Design review: a minibinder for an Agenet domain-containing protein

The target was an Agenet domain-containing protein from flowering plants (Mesangiospermae).

Target sequence: MALSPLSAKPKNFKPISTTSPKRLTPMAFNAGDSVEVCSKEEGFLGSYYEATVVAKITRNNQYVVQYKTLVEDDLSEPLREVVSSDEVRPPPPPPEWPPFRFFSGDRVDAFDNDGWWVGTVSGVNVDEGKYYVYFELFMVEIAYHPSKLRLHQDWNKGKWSASSGY

Starting binder: SRGRLMAILKGVFSLMYRWYLKKKGPVDEEEIKEKADEFVEMLMEKMEKDGVDSISLEEFLELFDEYIEKLE

Here is the predicted structure of the unmutated complex.
């Protein structure tokens, strides 16, 4: 369970046009920067795709990104997309202490299908040296080699925080 | 965009289909890829016909179940 009390923060959705003049615009990324693009599709939250910023569209709070592994439909070149700035985060920092192992309840990202998918460690397959990861949204459990896993980190308003399980 | 949406949908299908196949026997990764392409193409065509640019998780799950049922 989460480390903090189960209290929902008020969902303050501030329209950009009504923002106080003191608020800084969150267009921190520049062309050439490595980023991760997160899903905004309702109900499909929990995937991150690695990309590089190609251009900044400051007027619309958007970036043009080029994906590392996703390709265009004709398979000829890497996929490019115009994305909202709130769909973009930096690559997570390396952990200060690489984990010796993962524990049940750890919130992790599993690399699969060209992206990082958020789930929870649910067990260990000792014979195969793999961890079971449960994906709550899809109600499925998949085994992954630890090289495909990373502890999940949250990016909020310019700050990284430890695994949301904390 | 259409490209990222397709990637997301294929990823979700692949996770769910792999889990389905594992309960049945050995997992064939080529089959997962082929079925994911087929299913997502069907979804994109349905969305185009319906004039929408997204699908809810609930709708996805319902269509997934229907798809699996047809295979059986």
């Amino acid at each position: 369970m989460a480390l903090s009390p189960l209290s929902a923060k008020p969902k303050n959705f501030k329209p950009i046009s009504t923002t106080s003049p003191k608020r800084l615009t969150p267009m921190a990324f520049n062309a050439g920067d490595s980023v991760e693009v997160c899903s905004k599709e309702e109900g499909f939250l929990g995937s991150y795709y690695e990309a590089t910023v190609v251009a900044k569209i400051t007027r619309n709070n958007q970036y043009v990104v080029q994906y590392k592994t996703l390709v265009e439909d004709d398979l000829s070149e890497p996929l490019r997309e115009v994305v909202s700035s709130d769909e973009v985060r930096p690559p997570p920092p390396p952990p200060e202490w690489p984990p010796f192992r993962f524990f049940s309840g750890d919130r992790v990202d599993a690399f699969d299908n060209d992206g990082w998918w958020v789930g929870t460690v649910s067990g260990v397959n000792v014979d195969e040296g793999k961890y079971y990861v449960y994906f709550e949204l899809f109600m499925v459990e998949i085994a992954y080699h630890p090289s495909k896993l990373r502890l999940h980190q949250d990016w909020n308003k310019g700050k990284w925080s430890a695994s949301s399980g904390y | 965009s259409r490209g990222r949406l397709m990637a997301i949908l294929k990823g979700v299908f692949s996770l769910m289909y792999r889990w389905y196949l594992k309960k049945k026997g050995p997992v064939d990764e080529e089959e997962i890829k082929e079925k994911a392409d087929e299913f997502v193409e069907m979804l994109m065509e349905k969305m185009e016909k319906d004039g929408v640019d997204s699908i809810s998780l609930e709708e996805f799950l319902e269509l997934f179940d229907e798809y699996i049922e047809k295979l059986e």

All structures and binding effects here are model predictions, and experiments might show something different.

1. The first trial changed Arg4 to Gln and Leu15 to Phe in the first helix of the starting binder, the initial template. Arg4 had formed salt bridges with target Glu81 and Glu87, and Leu15 had packed against target Asp112, Trp117, Phe138 and Ile142. After these mutations, the binder was predicted to hold the target far more loosely. Phe15 kept leucine's partners, but neutral Gln4 lost the salt bridges, a plausible cost beside acidic residues.

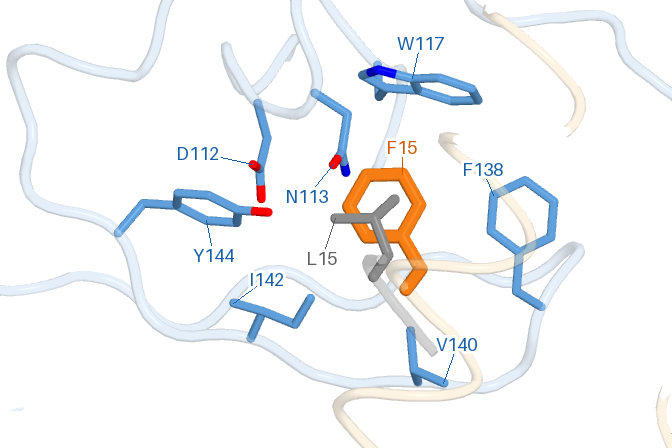
Leu15 to Phe near target Trp117, Phe138 and Ile142, with the old side chain gray, the new one orange and target residues blue. Throughout, dashed lines are the polar contacts of just the one model drawn; the discussion ignores those that don't recur across predictions.

2. Binder Gly3, which grazed target Leu79, was changed to Glu, and loop residue Ser56, which grazed target Phe44, to Thr. Put simply, the modelled binder stuck much less tightly. Glu3 packed on Leu79, Thr56 made no lasting contact, and binder Ala7 lost its backbone hydrogen bond to target Tyr49. A side chain at position 3 may have disturbed the helix's seating.

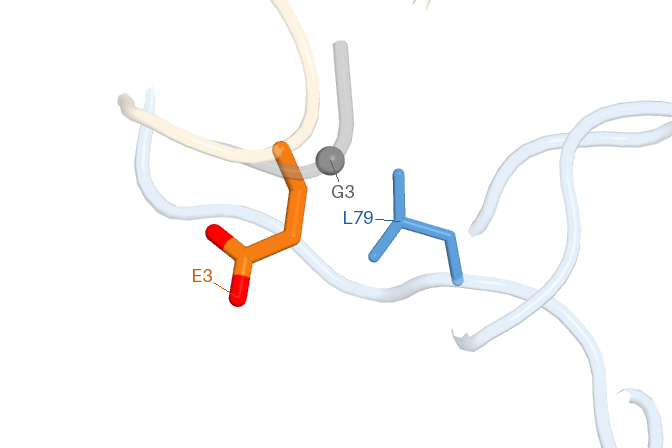
Gly3 to Glu beside target Leu79.

3. Binder Gly3, near target Leu79, became Lys, and Leu5, which brushed target Glu41, became Glu. According to the prediction, this made the binder worse at holding the target. Lys3 gained a salt bridge to target Glu72, but the pose shifted and binder Ile8 and Leu9 came off target Phe44. The new charge pair apparently did not repay the lost packing.

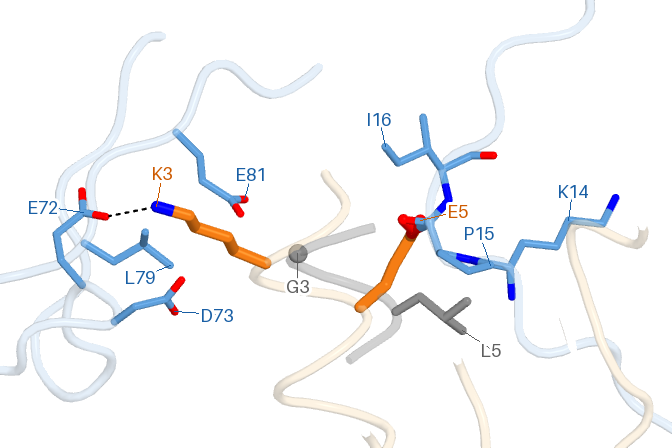
Gly3 to Lys and Leu5 to Glu, with the old binder overlaid on the new pose and target Glu72, Leu79 and Glu81 drawn.

4. This trial changed binder Ser1 to Arg and Gly3 to Trp. Ser1 had hydrogen-bonded to target Glu81, while Gly3 lay near target Leu79. The computed grip was far looser than the template's. Trp3 packed on target Glu72, Asp73 and Leu79, but Arg1 found no stable partner. Added bulk seemed a poor substitute for the bonds to Glu81.

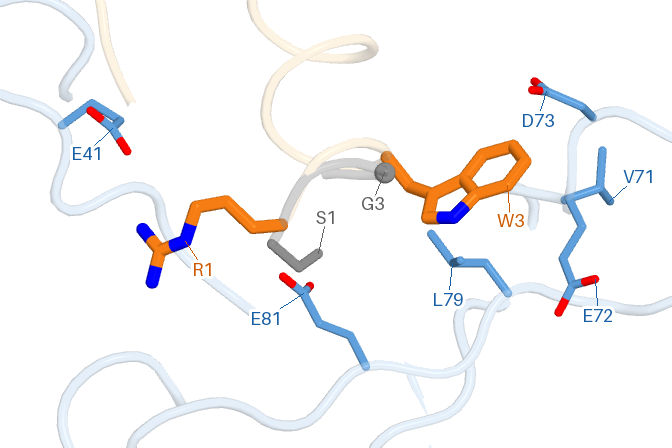
Gly3 to Trp and Ser1 to Arg near target Glu72, Asp73, Leu79 and Glu81.

5. Binder Arg2 and Leu5, only lightly touching target Asp73 and Glu41 respectively, were both changed to Lys. The result was predicted to stick less tightly. Lys2 had no lasting contact and Lys5 merely brushed target Met1. These small contact changes did not explain the loss.

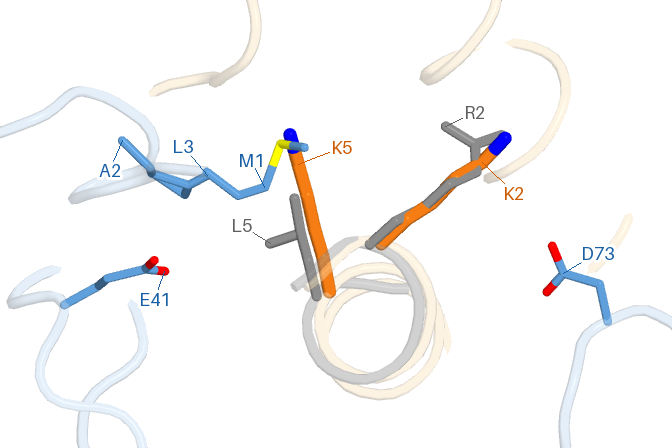
Leu5 to Lys and Arg2 to Lys with target Met1, Glu41 and Asp73.

6. Binder Leu5, at the fringe near target Glu41, was changed to Tyr, and Ala7, which packed on target Leu70, to Gly. The prediction made this binder worse at holding on. Tyr5 found no regular partner, and Gly7 kept the backbone bond to target Tyr49 but lost Leu70. Removing the methyl group may have cost both packing and helix stability.

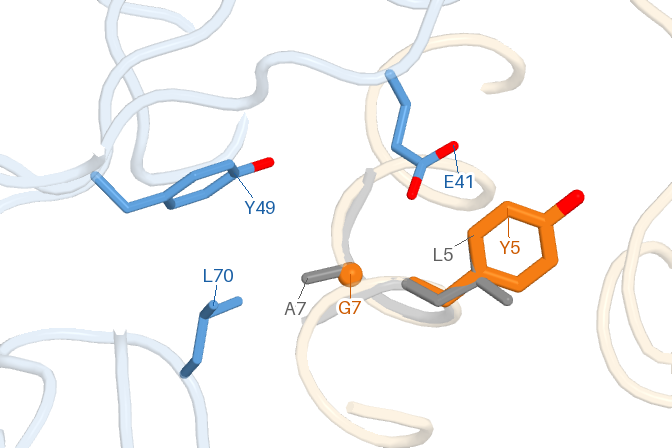
Ala7 to Gly and Leu5 to Tyr with target Glu41, Tyr49 and Leu70.

7. Peripheral binder Leu5 became Met, and Leu15, seated against target Trp117, Phe138 and Ile142, became Asn. Afterwards, the predicted hold was far looser than the template's. The binder could not be placed reliably, so its new contacts were unknown. A polar amide would be expected to suit that largely hydrophobic patch poorly.

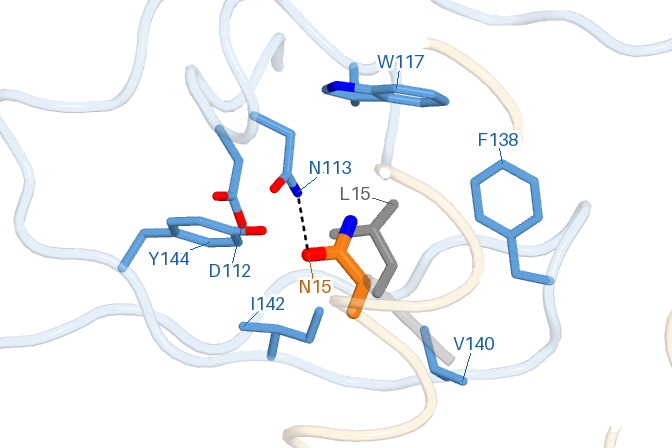
Leu15 to Asn with target Trp117, Phe138 and Ile142.

8. Binder Leu5, near target Glu41, was again changed to Met, now with Arg18 to Asn. Arg18 had made a salt bridge to target Asp112 and packed on target Ile142. The modelled binder stuck about as tightly as before, and the template was retained. Neither new residue held a lasting contact, suggesting that this salt bridge was dispensable. The tolerance of Met5 also pointed to Asn15 as the likelier problem in trial 7.

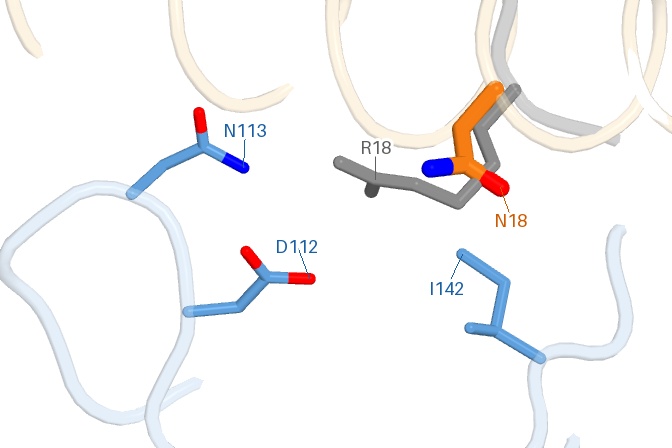
Arg18 to Asn beside target Asp112, Asn113 and Ile142.

9. Binder Met6, which grazed target Asp73, was changed to Asn, and Leu15, against target Asp112, Trp117, Phe138 and Ile142, to Val. According to the prediction, the binder became far worse at holding the target. Asn6 still grazed Asp73, but Val15 reached only Ile142. Valine was probably too short to span the patch.

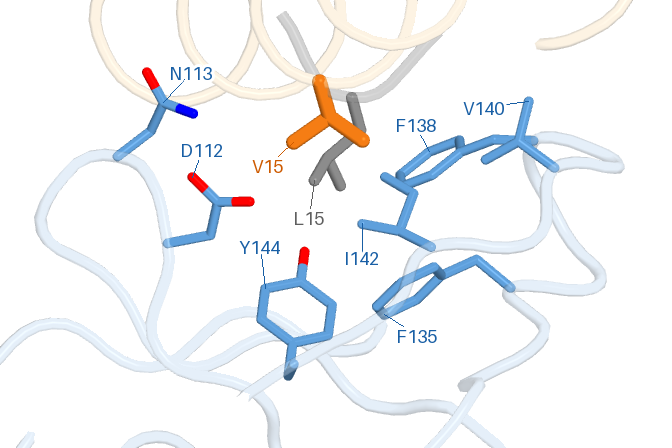
Leu15 to Val with target Asp112, Phe138 and Ile142.

10. This trial changed binder Ser1 to Gly and Trp19 to Phe. Ser1 had bonded to target Glu81 through both side chain and backbone, and Trp19 had lain on the target strand at Val140 and Glu141. The binder was predicted to hold on more tightly and became the template. Gly1 kept the backbone bond, Phe19 kept both partners, and binder Ala7 gained packing on target Tyr49. Smaller residues may have let the helix settle, though neither mutation was tested alone.

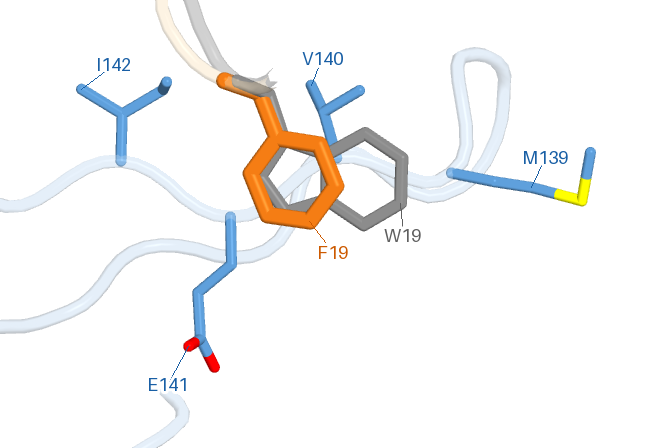
Trp19 to Phe beside target Val140, Glu141 and Ile142.

11. Binder Arg4, paired with target Glu81 and Glu87, became Gly, and Ile8, packed on target Phe44 and Tyr49, became Val. In the model, this binder stuck much less tightly than the new template. The pose shifted, Gly4 offered only a backbone bond to Glu81, and Val8 no longer reached Tyr49. Both truncations probably loosened this end of the helix.

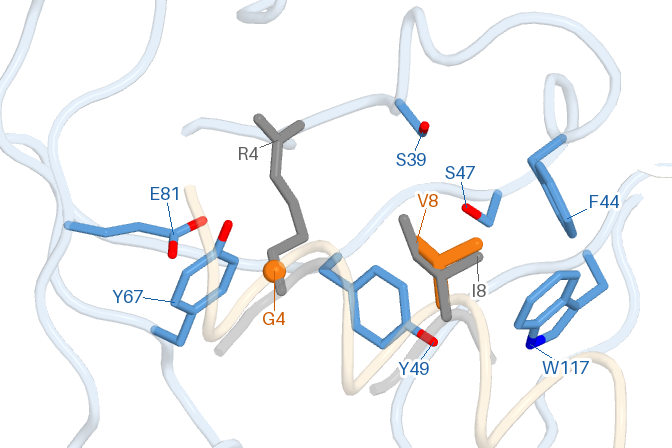
Arg4 to Gly and Ile8 to Val with target Phe44, Tyr49 and Glu81.

12. Binder Val12, against target Trp117 and Phe138, was changed to Ala, and Phe19, on target Val140 and Glu141, to Val. The prediction made the binder better at holding the target, and both mutations entered the template. Ala12 kept its partners, while Val19 packed on Val140 and Ile142. Binder Leu15 gained packing on Ile142, although Arg18 lost its salt bridge to target Asp112. Together, the smaller side chains may have allowed a closer hydrophobic fit.

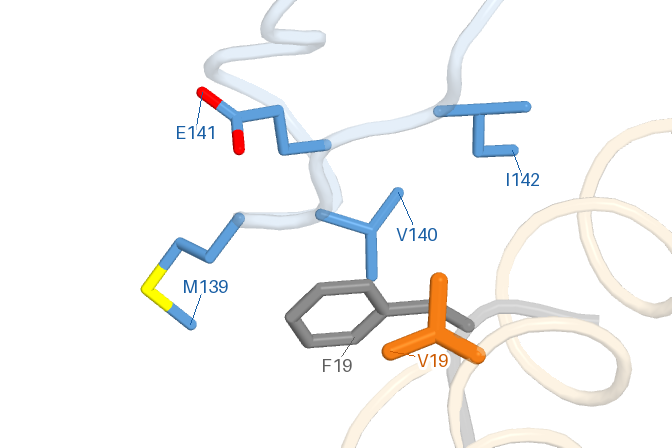
Phe19 to Val beside target Val140, Glu141 and Ile142.

13. Binder Arg4, still bridging target Glu81 and Glu87, became Asn, and Ser14, just touching target Asn113, became Ile. After these mutations, the computed hold was far looser. Asn4 hydrogen-bonded to target Tyr67 and Ile14 packed on Asn113, but the salt bridges were gone and binder Ile8 left target Tyr49. A short neutral residue apparently could not replace arginine's reach and charge.

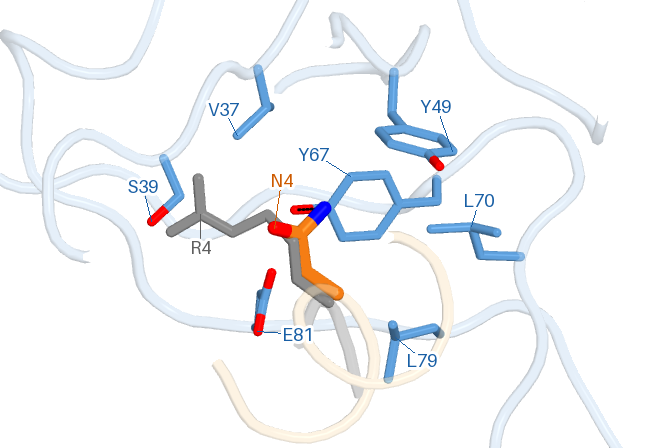
Arg4 to Asn among target Val37, Tyr67 and Glu81.

14. This trial changed binder Leu9 to Arg and Leu15 to Glu. Leu9 had rested on target Phe44, and Leu15 on the patch around target Trp117 and Phe138. The binder was predicted to stick much less tightly, and no trustworthy pose emerged. Burying charges on hydrophobic surfaces was probably costly, and Glu15 may also have been repelled by target Asp112.

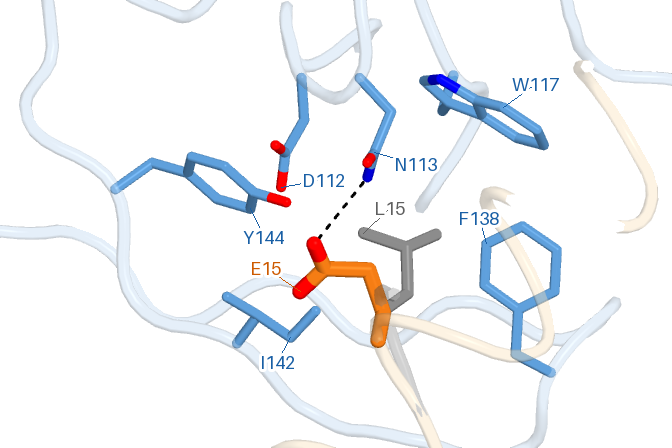
Leu15 to Glu with target Asp112, Trp117 and Phe138.

15. Binder Gly1, whose backbone bonded to target Glu81, became Tyr, and Leu15, on the target's Trp117 patch, became Trp. According to the prediction, the binder held the target far less well. Tyr1 lost the bond. Trp15 added a hydrogen bond to target Asp112 and reached target Phe135 and Val140, but binder Ala12 came off Trp117 and Ala7 lost its bond to target Tyr49. The large ring may have displaced the helix.

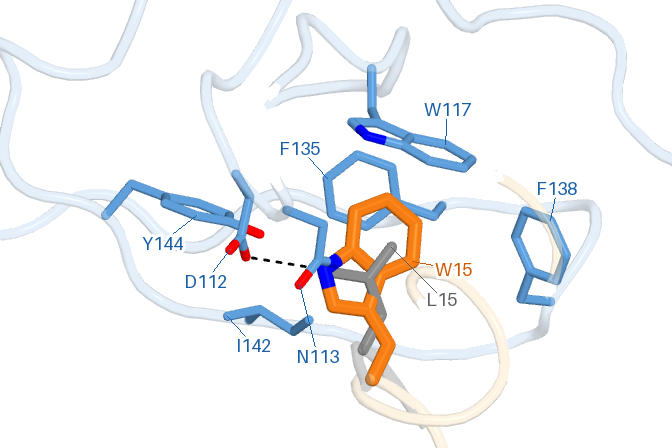
Leu15 to Trp among target Asp112, Trp117, Phe135 and Phe138.

16. Binder Ala12, against target Trp117 and Phe138, was changed to Leu, and Leu57 in the third helix, against target Leu137 and Phe138, to Val. The predicted grip became far looser. Leu12 kept alanine's partners, but binder Val57 and Leu15 both lost Phe138. Crowding at position 12, shorter reach at 57, or both could have been responsible.

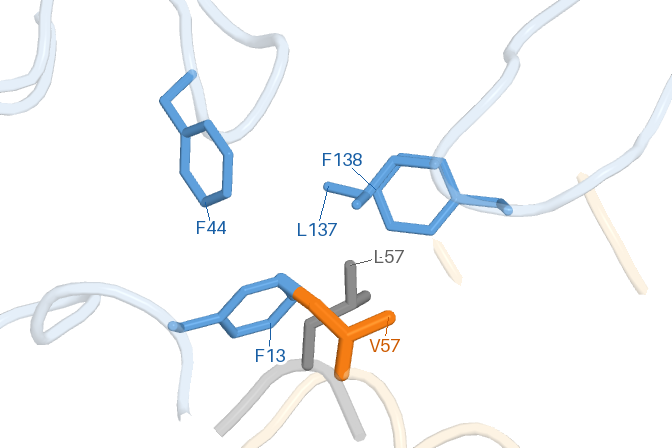
Leu57 to Val with target Phe44, Leu137 and Phe138.

17. Binder Arg4, paired with target Glu81 and Glu87, became Ile, and Leu15, on target Trp117 and Phe138, became Phe. The modelled binder stuck much less tightly than the template. Ile4 packed on target Val37, Tyr49 and Tyr67 but made no salt bridges. Phe15 added target Phe135, while binder Ala12 again lost Trp117. Extra hydrophobic contact apparently did not offset the lost charge pairs and altered fit.

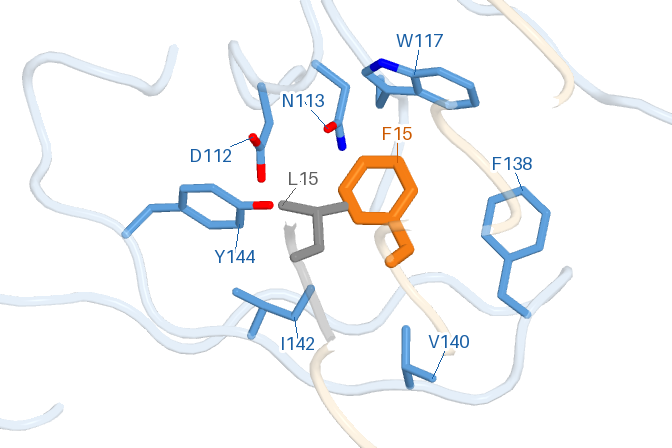
Leu15 to Phe with target Trp117, Phe138 and Ile142.

The best design came from trial 12 and differed from the start by Ser1 to Gly, Val12 to Ala and Trp19 to Val. It was predicted to bind far better than the starting binder, with a confidently modelled interface.

Final binder: GRGRLMAILKGAFSLMYRVYLKKKGPVDEEEIKEKADEFVEMLMEKMEKDGVDSISLEEFLELFDEYIEKLE

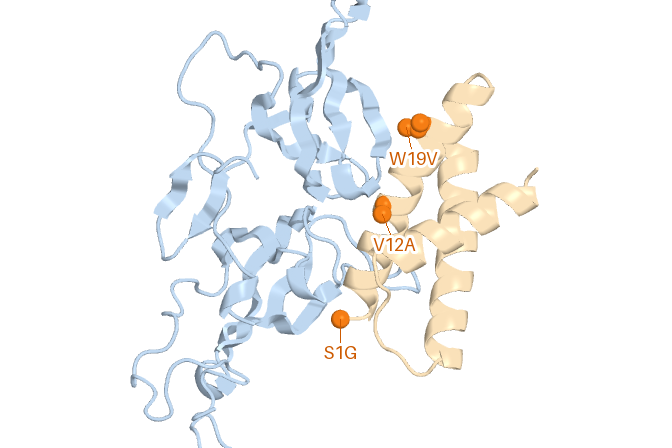
The final complex, with the target pale blue, the binder pale orange and the side chains that differ from the start as orange spheres.

The predictions favored a closely fitting first helix with a charged anchor and a hydrophobic face, although mutations always came in pairs, so individual preferences remain inferences. Binder position 4 favored Arg, reaching target Glu81 and Glu87. Position 15 favored Leu against target Trp117, Phe138 and Ile142; every design with a smaller, aromatic, polar or charged replacement fared far worse. In the best design, binder Ala7, Ile8, Leu9 and Phe60 covered the area around target Phe44 and Tyr49, while Met16 and Leu57 packed on target Phe138.

Small residues were favored at binder positions 1, 3, 12 and 19, namely Gly, Gly, Ala and Val, whereas the salt bridge from Arg18 appeared optional. The predictions argued against removing Arg4, putting charge on the hydrophobic face, shortening Ile8 or Leu57, and adding bulk merely to gain contacts.